# Side-chain preferences of a minibinder against bacterial dTTP/UTP pyrophosphatase

An arginine projecting from a surface loop was the most distinctive residue of this site on bacterial dTTP/UTP pyrophosphatase. The starting minibinder, 89 residues long, surrounded it with both hydrophobic and acidic side chains. However plausible, all structures and binding effects described here were computed rather than measured.

Target sequence: MTDPRAPLVLASASPRRLDLLAQAGIRPDDVRPADIDESPQKDETPRALAHRLALEKAQAVHRSGEYTLAGDTVVALGRRMLPKAASRDEVRACLELISGRAHQVLSGIAVIAPDGRESVRVVTSRVVFKRLTPPEIERYATAGDGVGKAGGYAIQGGAAPFVRRINGSYTAIVGLPLYEAVCMLEGLGYR

Starting binder sequence: MRVEELEEWLRQLEAAGAEVKRLYEAGDREAVQEAMERMEEINRRVLERVVQEDSFSPEQKEIIDRIDAILDEYHAIRLAVDREEYAAR

Folding the sequences together gives this model.
Amino acid sequence: MTDPRAPLVLASASPRRLDLLAQAGIRPDDVRPADIDESPQKDETPRALAHRLALEKAQAVHRSGEYTLAGDTVVALGRRMLPKAASRDEVRACLELISGRAHQVLSGIAVIAPDGRESVRVVTSRVVFKRLTPPEIERYATAGDGVGKAGGYAIQGGAAPFVRRINGSYTAIVGLPLYEAVCMLEGLGYR
Amino acid sequence: MRVEELEEWLRQLEAAGAEVKRLYEAGDREAVQEAMERMEEINRRVLERVVQEDSFSPEQKEIIDRIDAILDEYHAIRLAVDREEYAAR
């Protein structure tokens, strides 16, 4: 007779986060996207926002007896937060802001254990873009791949040739810091 | 972060930004590229440090707002330079 381990719930609708977890051999038993107000609070920094939203998403979904994992990605130029692009025009605007510059990806991650213990981290990574030509910006924006993405792009796919250098966690930049996710789950008793 | 450190970075960005603007308006495209590289070096250090903060005092925010305004003007020049170079080829 085998007792099942406590189930793991992913509090995110992001297919990239599911794919990343699968690469680490982790399959959530359920996916329950959080529905919270993601607006920044007055004077909130990008780092504070990533920390708070990851935790609040986990809290909103959490049920006693489960592990709950949530993430949040903020793309920033210092204090300035770049949006989760809602349109092709917003993708274009984001690319214009980060063209030829280094920008930061702040990856909030939260785990809540079955007994309610919480762990929250923010992983900061740096991404350097080449200077983009107007046709490169237009082609990427028109393709639509950056819509729904913080900072207007996904590091995998059509924007990959734009990236000159990264410093930090590649998986965090994709959508979820896997090293931290595994460490936090193990530290709270998962498997 | 200390207010004095932010004020020093503001002074450096003001000087570098003014130099970029002056050279751009003068039409000296080689010099403007070199000035933009100096601006980006300062900017990188400032933005990387600022992103690590959980909160800012009102005095710090006022200085950072001025830094952001300088960077916005700089980005407009950078985009113009890029478009002119592309159109000229």

That arginine, target R79, lay in a loop spanning L77 to R80. The binder engaged the site through helix 2, helix 3 and the loop joining them. Each design was made from the best one so far, termed the incumbent, and compared with it.

## Helices 2 and 3 around target R101 and G78

The binder edit R44N, in helix 2, made predicted binding much stronger. R44 had held no stable contact with the target, whereas N44 hydrogen-bonded to the backbone of target A102, and binder E40 gained a salt bridge to target R101. A short, neutral amide probably suited this arginine-rich surface better than another long cation. Although binder E85 lost its salt bridge to target R131, the design became the incumbent.

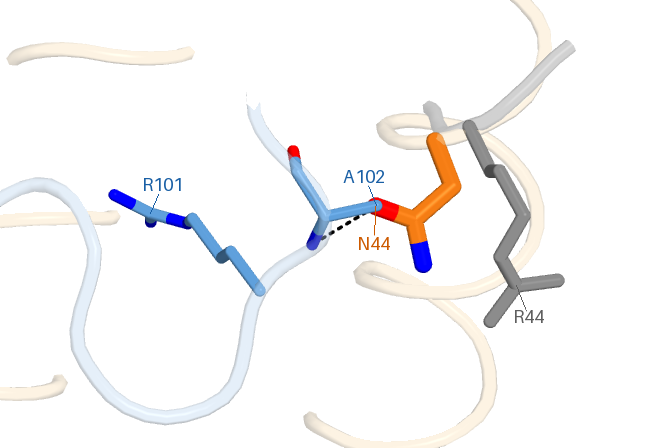
R44N beside target R101 and A102, with the old side chain in gray, the new one in orange and target residues in blue. Each close-up shows one of several predicted models, with close polar atoms joined by dashes; the description keeps to bonds found in a majority of the models.

With H75F in helix 3, the modelled interface deteriorated sharply. Histidine had rested against target E96 and L97, while phenylalanine lay against target R101 instead. Binder E40 lost its salt bridge to that arginine, and binder R78 lost its hydrogen bond to the target E96 backbone. The larger, nonpolar ring seemed to disturb the surrounding polar network, and H75 was retained.

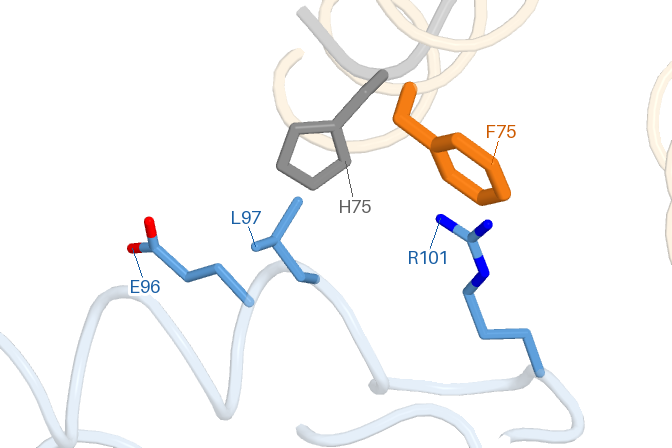
H75F with target E96, L97 and R101.

Predicted affinity rose with L47N in helix 2. Both side chains lay against target L77 and G78, so the local contacts did not explain the gain, though a small amide may suit the backbone exposed at a glycine. Farther away, binder R78 began to pack against target R131, and binder K61 moved near the like-charged target R79. N47 was carried forward alongside N44.

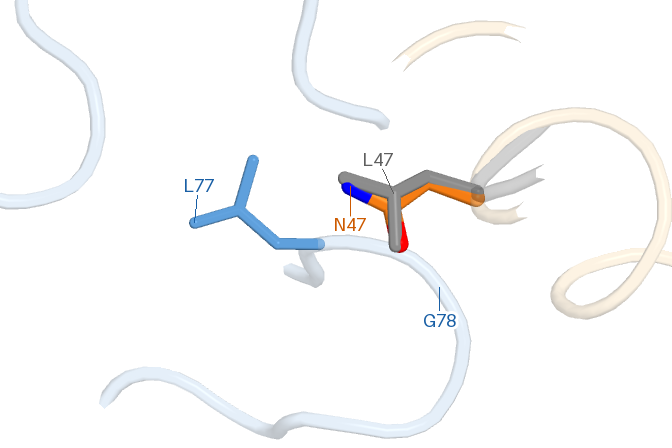
L47N beside target L77 and G78.

R78D, in helix 3, had a strongly negative predicted effect. Despite lying near target R101 and R131, the binder arginine had hydrogen-bonded to the backbone of target E96 and S99. Aspartate formed a salt bridge with R131 but gave up those bonds, and binder Q33 lost its hydrogen bond to R131. Reaching the backbone apparently mattered more than matching the nearby charge. The incumbent stood.

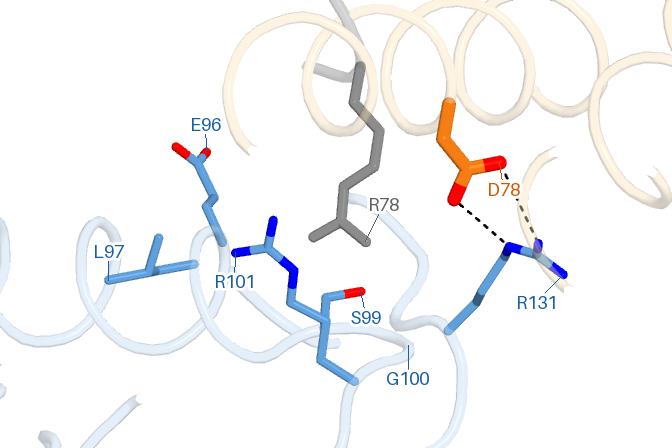
R78D among target E96, S99, R101 and R131.

## Contacts with the target loop from L77 to R80

N47M weakened predicted binding. Methionine occupied the same place against target L77 and G78 without finding a new partner, and binder R78 no longer packed against target R131. A flexible hydrophobic chain appeared to be a poor substitute for the amide, so N47 stayed.

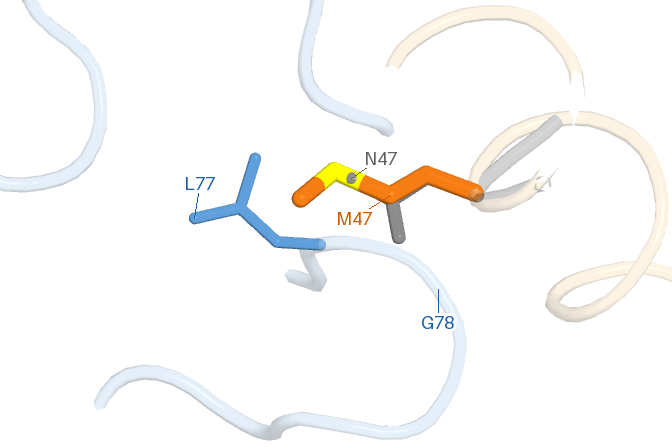
N47M next to target L77 and G78.

For N47I, the predicted effect was negative. The branched isoleucine also preserved contact with target L77 and G78, and the packing of binder R78 on target R131 again disappeared. Leucine, methionine and isoleucine had now all ranked below the retained asparagine, suggesting that hydrophobicity was not what this position needed.

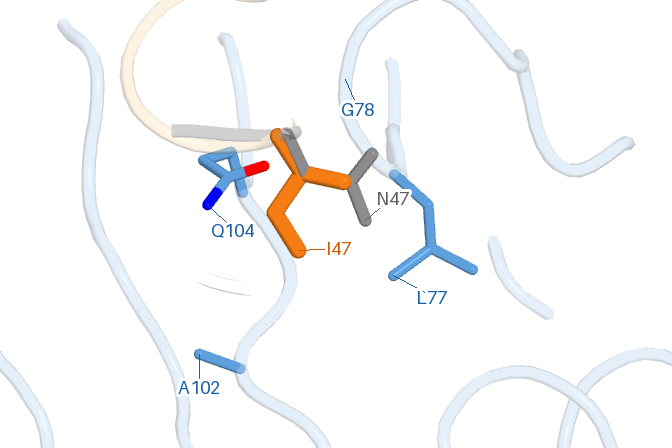
N47I with target L77, G78, A102 and Q104.

I64T, in helix 3, left predicted affinity essentially unchanged. Threonine maintained isoleucine's packing against target R79 and added a hydrogen bond to it. That bond may only have offset the loss of nonpolar surface or the cost of removing water from a hydroxyl. The edit was not adopted.

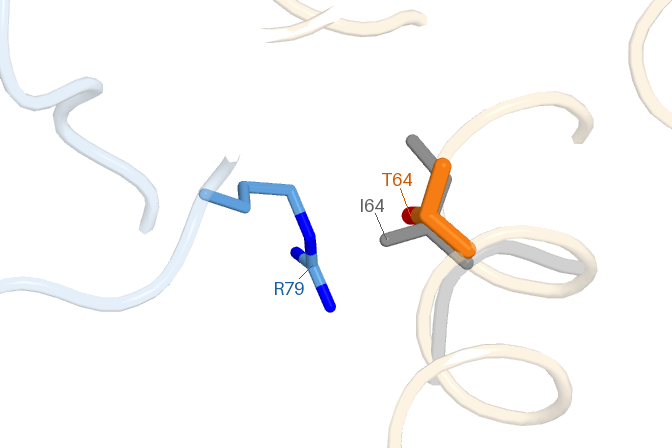
I64T beside target R79.

## Helix 3 near target E96 and R131

The modelled interface deteriorated under H75R/R78Y. In this comparison, binder H75 had touched target L97 and hydrogen-bonded to target R101. R75 instead bonded to the target backbone at E96, L97 and S99, bringing its charge close to R101. Binder Y78 hydrogen-bonded to target R131 but lacked the backbone bonds of R78. Relocating the arginine thus did not appear to reproduce the original arrangement, although the two contributions could not be separated. Neither edit was kept.

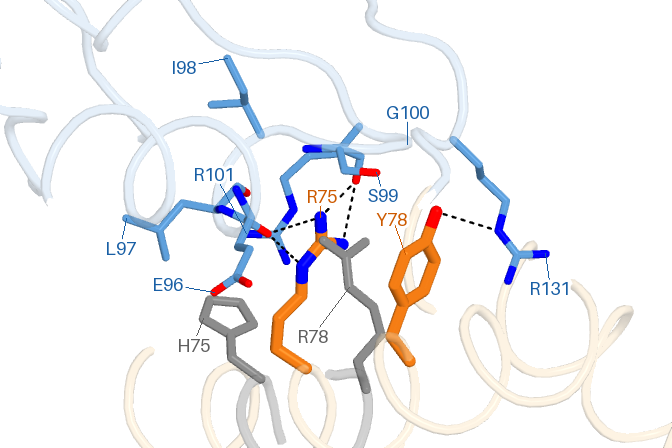
H75R/R78Y among target E96, L97, S99, R101 and R131.

Predicted affinity fell with D82L, toward the end of helix 3. Aspartate had formed a salt bridge with target R131, while leucine found no lasting partner. Binder R78 also shifted its packing from target R131 to R101. The carboxylate was probably useful for balancing these clustered positive charges, and it remained in the incumbent.

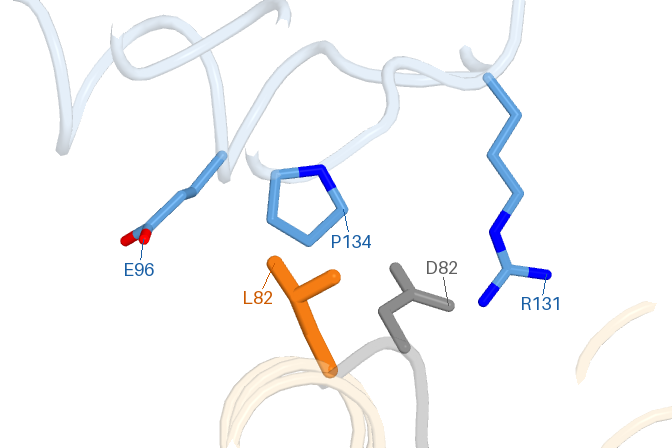
D82L with target E96, R131 and P134.

## Contacts with target Q104, R126 and the R79 loop

E48D/I64L improved the modelled interface. In helix 2, the shorter D48 preserved glutamate's packing and salt bridge with target R126 and added a hydrogen bond to target Q104. In helix 3, L64 still packed against target R79 and gained a backbone hydrogen bond with it. Each conservative edit thus added a polar contact while keeping the old ones, and either or both could have been responsible. This design became the incumbent.

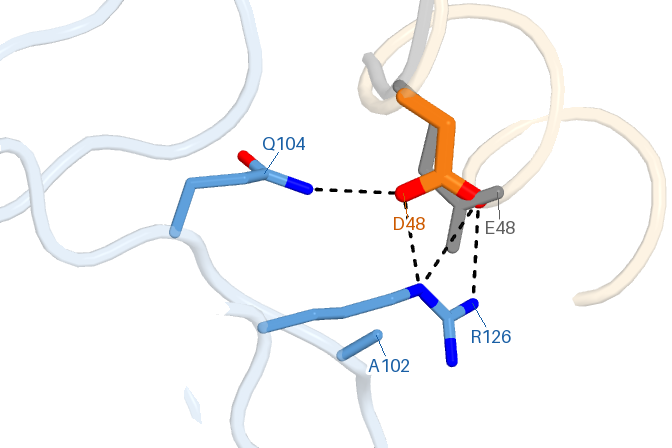
The E48D edit with target A102, Q104 and R126.

Predicted binding was weaker for N47Q/D48E. Each side chain grew by a methylene group. Binder Q47 reached the backbone of target G78 with a hydrogen bond, while binder E48 held on to target R126 but lost the bond to Q104. Binder N44 also lost its bond to the target A102 backbone. The longer pair may have altered how helix 2 sat on the target, and it was discarded.

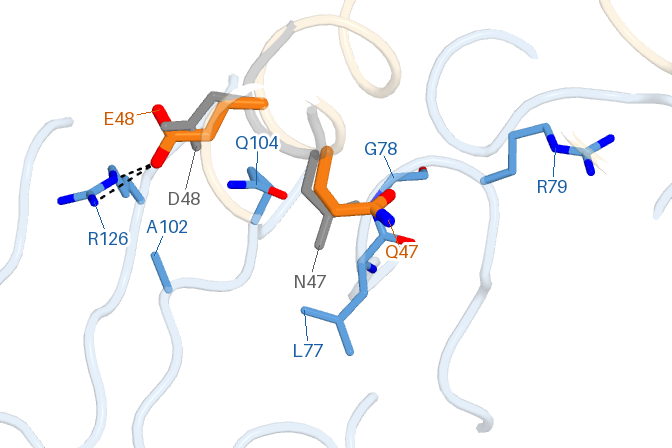
N47Q/D48E near target L77, G78, A102, Q104 and R126.

## The binder loop and the end of helix 2

The predicted effect of S55N was neutral. Serine and asparagine at this loop position both only grazed target T45, which presumably left little to gain or lose. The incumbent kept S55.

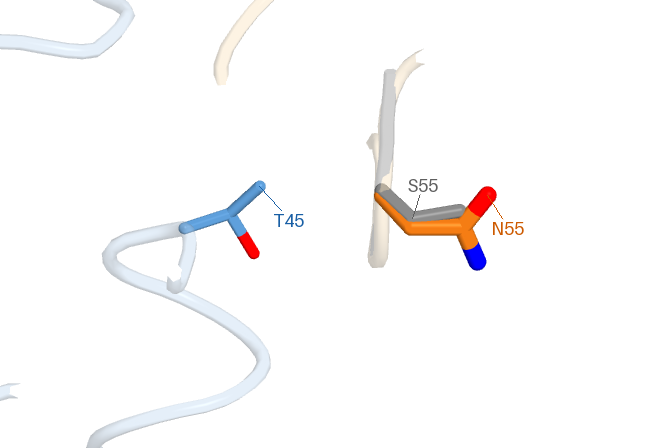
S55N near target T45.

With V50I, predicted binding stayed about the same. Isoleucine lay against target G78 and R79 as valine had, while the neighbouring binder V51 lost contact with G78. The extra carbon seemed to be accommodated without benefit, so V50 remained.

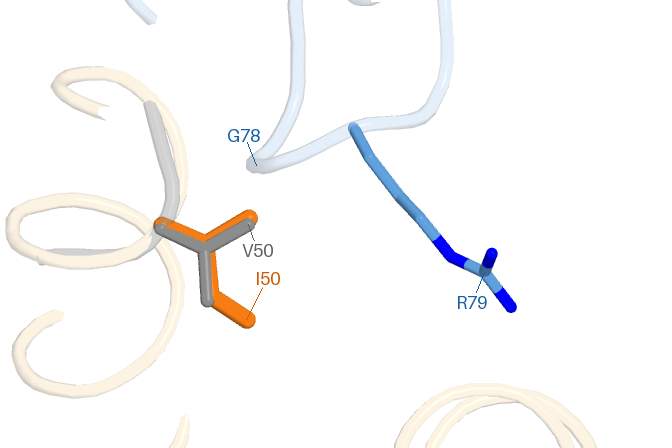
V50I beside target G78 and R79.

D54E produced no appreciable change in predicted affinity. The binder loop kept its backbone hydrogen bond to target T45, but the salt bridge with target R47 gave way to simple packing. This suggested that the charge pair contributed little, or that packing compensated for it. The edit was not carried forward.

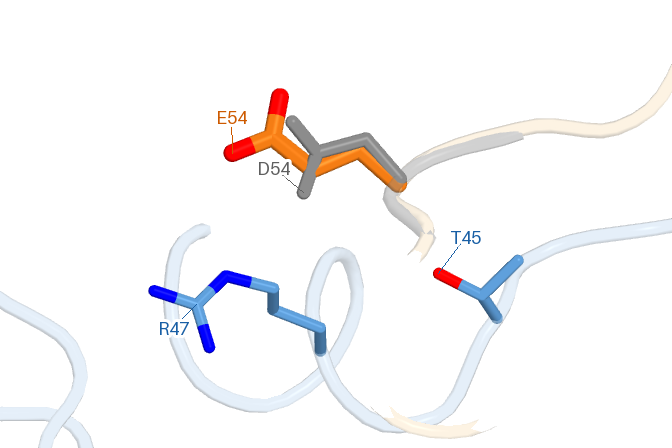
D54E with target T45 and R47.

## Helix positions facing target G78, R101 and R126

N47Y caused predicted affinity to fall. Tyrosine contacted the same target residues, L77 and G78, and gained no hydrogen bond through its hydroxyl. As with methionine and isoleucine, binder R78 stopped packing against target R131. The result was consistent with a preference for a compact polar residue at binder position 47, where asparagine stayed.

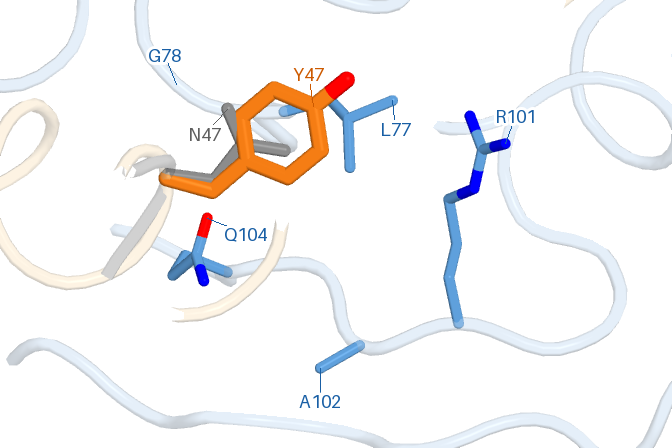
N47Y among target L77, G78, R101, A102 and Q104.

After Y74F in helix 3, the modelled interface was about as favorable as before. Either ring made only marginal contact with target R101, so the hydroxyl appeared dispensable at the interface. The incumbent was unchanged.

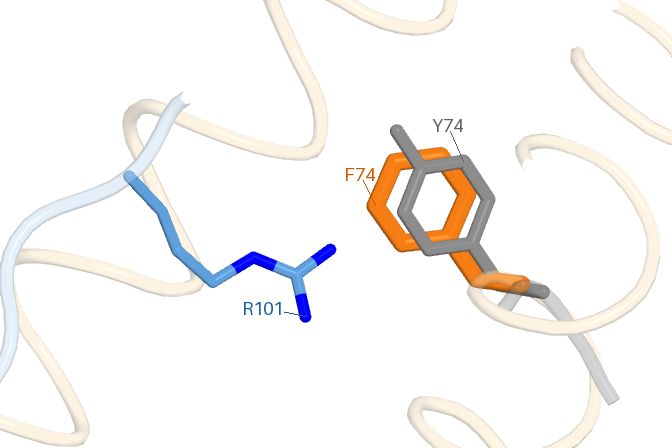
Y74F near target R101.

D48W/V50Y, both in helix 2, had a negative predicted effect. Tryptophan covered target Q104, T124 and R126 but forfeited aspartate's hydrogen bond and salt bridge. Tyrosine extended valine's contacts with target G78 and R79 to include T45 and P46. Helix 3 gained some contacts, but binder N44 lost its bond to target A102, and binder N47 and V51 lost touch with target L77 and G78, respectively. Broader aromatic packing apparently failed to repay these losses, although neither edit was tested alone. Both were dropped.

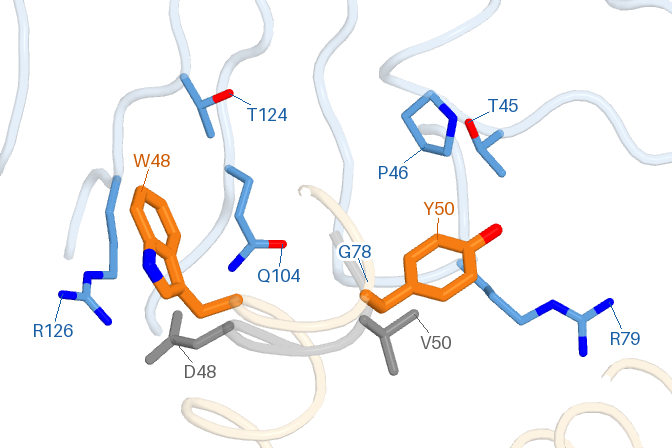
D48W/V50Y with target T45, P46, G78, R79, Q104, T124 and R126.

## The interface as a whole

The best design carried R44N/L47N/E48D/I64L. Its interface was modelled with confidence, and its predicted binding was much stronger than that of the starting binder.

Final binder sequence: MRVEELEEWLRQLEAAGAEVKRLYEAGDREAVQEAMERMEEINNRVNDRVVQEDSFSPEQKEILDRIDAILDEYHAIRLAVDREEYAAR

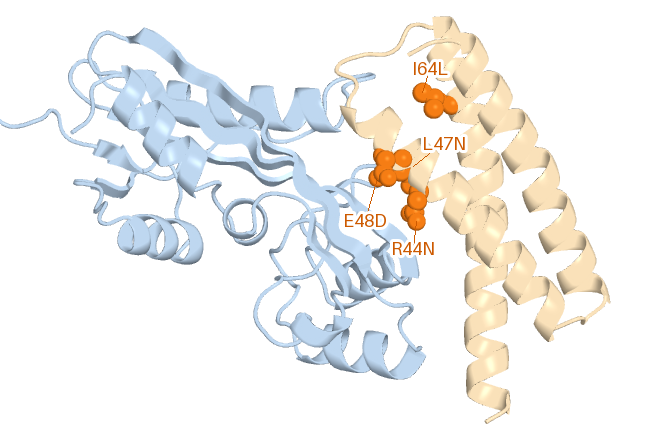
The final complex, with the target in pale blue, the binder in pale orange and the side chains that differ from the start as orange spheres.

Along binder helix 2, the predictions favored short polar side chains: asparagine at 44 to bond with the target A102 backbone, and asparagine at 47 against target L77 and G78. Aspartate at 48, linking target Q104 and R126, was favored in combination with leucine at 64. Along helix 3, they favored histidine at 75 beside target E96 and L97, arginine at 78 to reach the target backbone, and aspartate at 82 to pair with target R131.

In the best model, binder V50, F56 and L64 packed around target R79, while binder D65 and D68 met its charge. Binder E40 and D72 paired with target R101 and R80, respectively. Conservative edits at binder positions 50, 54, 55 and 74 made little predicted difference.

The predictions argued against arginine at binder position 44, hydrophobic or aromatic residues at 47, phenylalanine at 75, leucine at 82, and paired aromatics at 48 and 50. Acidic side chains generally suited this arginine-rich site in the models, but not at binder position 78, where a new salt bridge came at the expense of hydrogen bonds to the target backbone.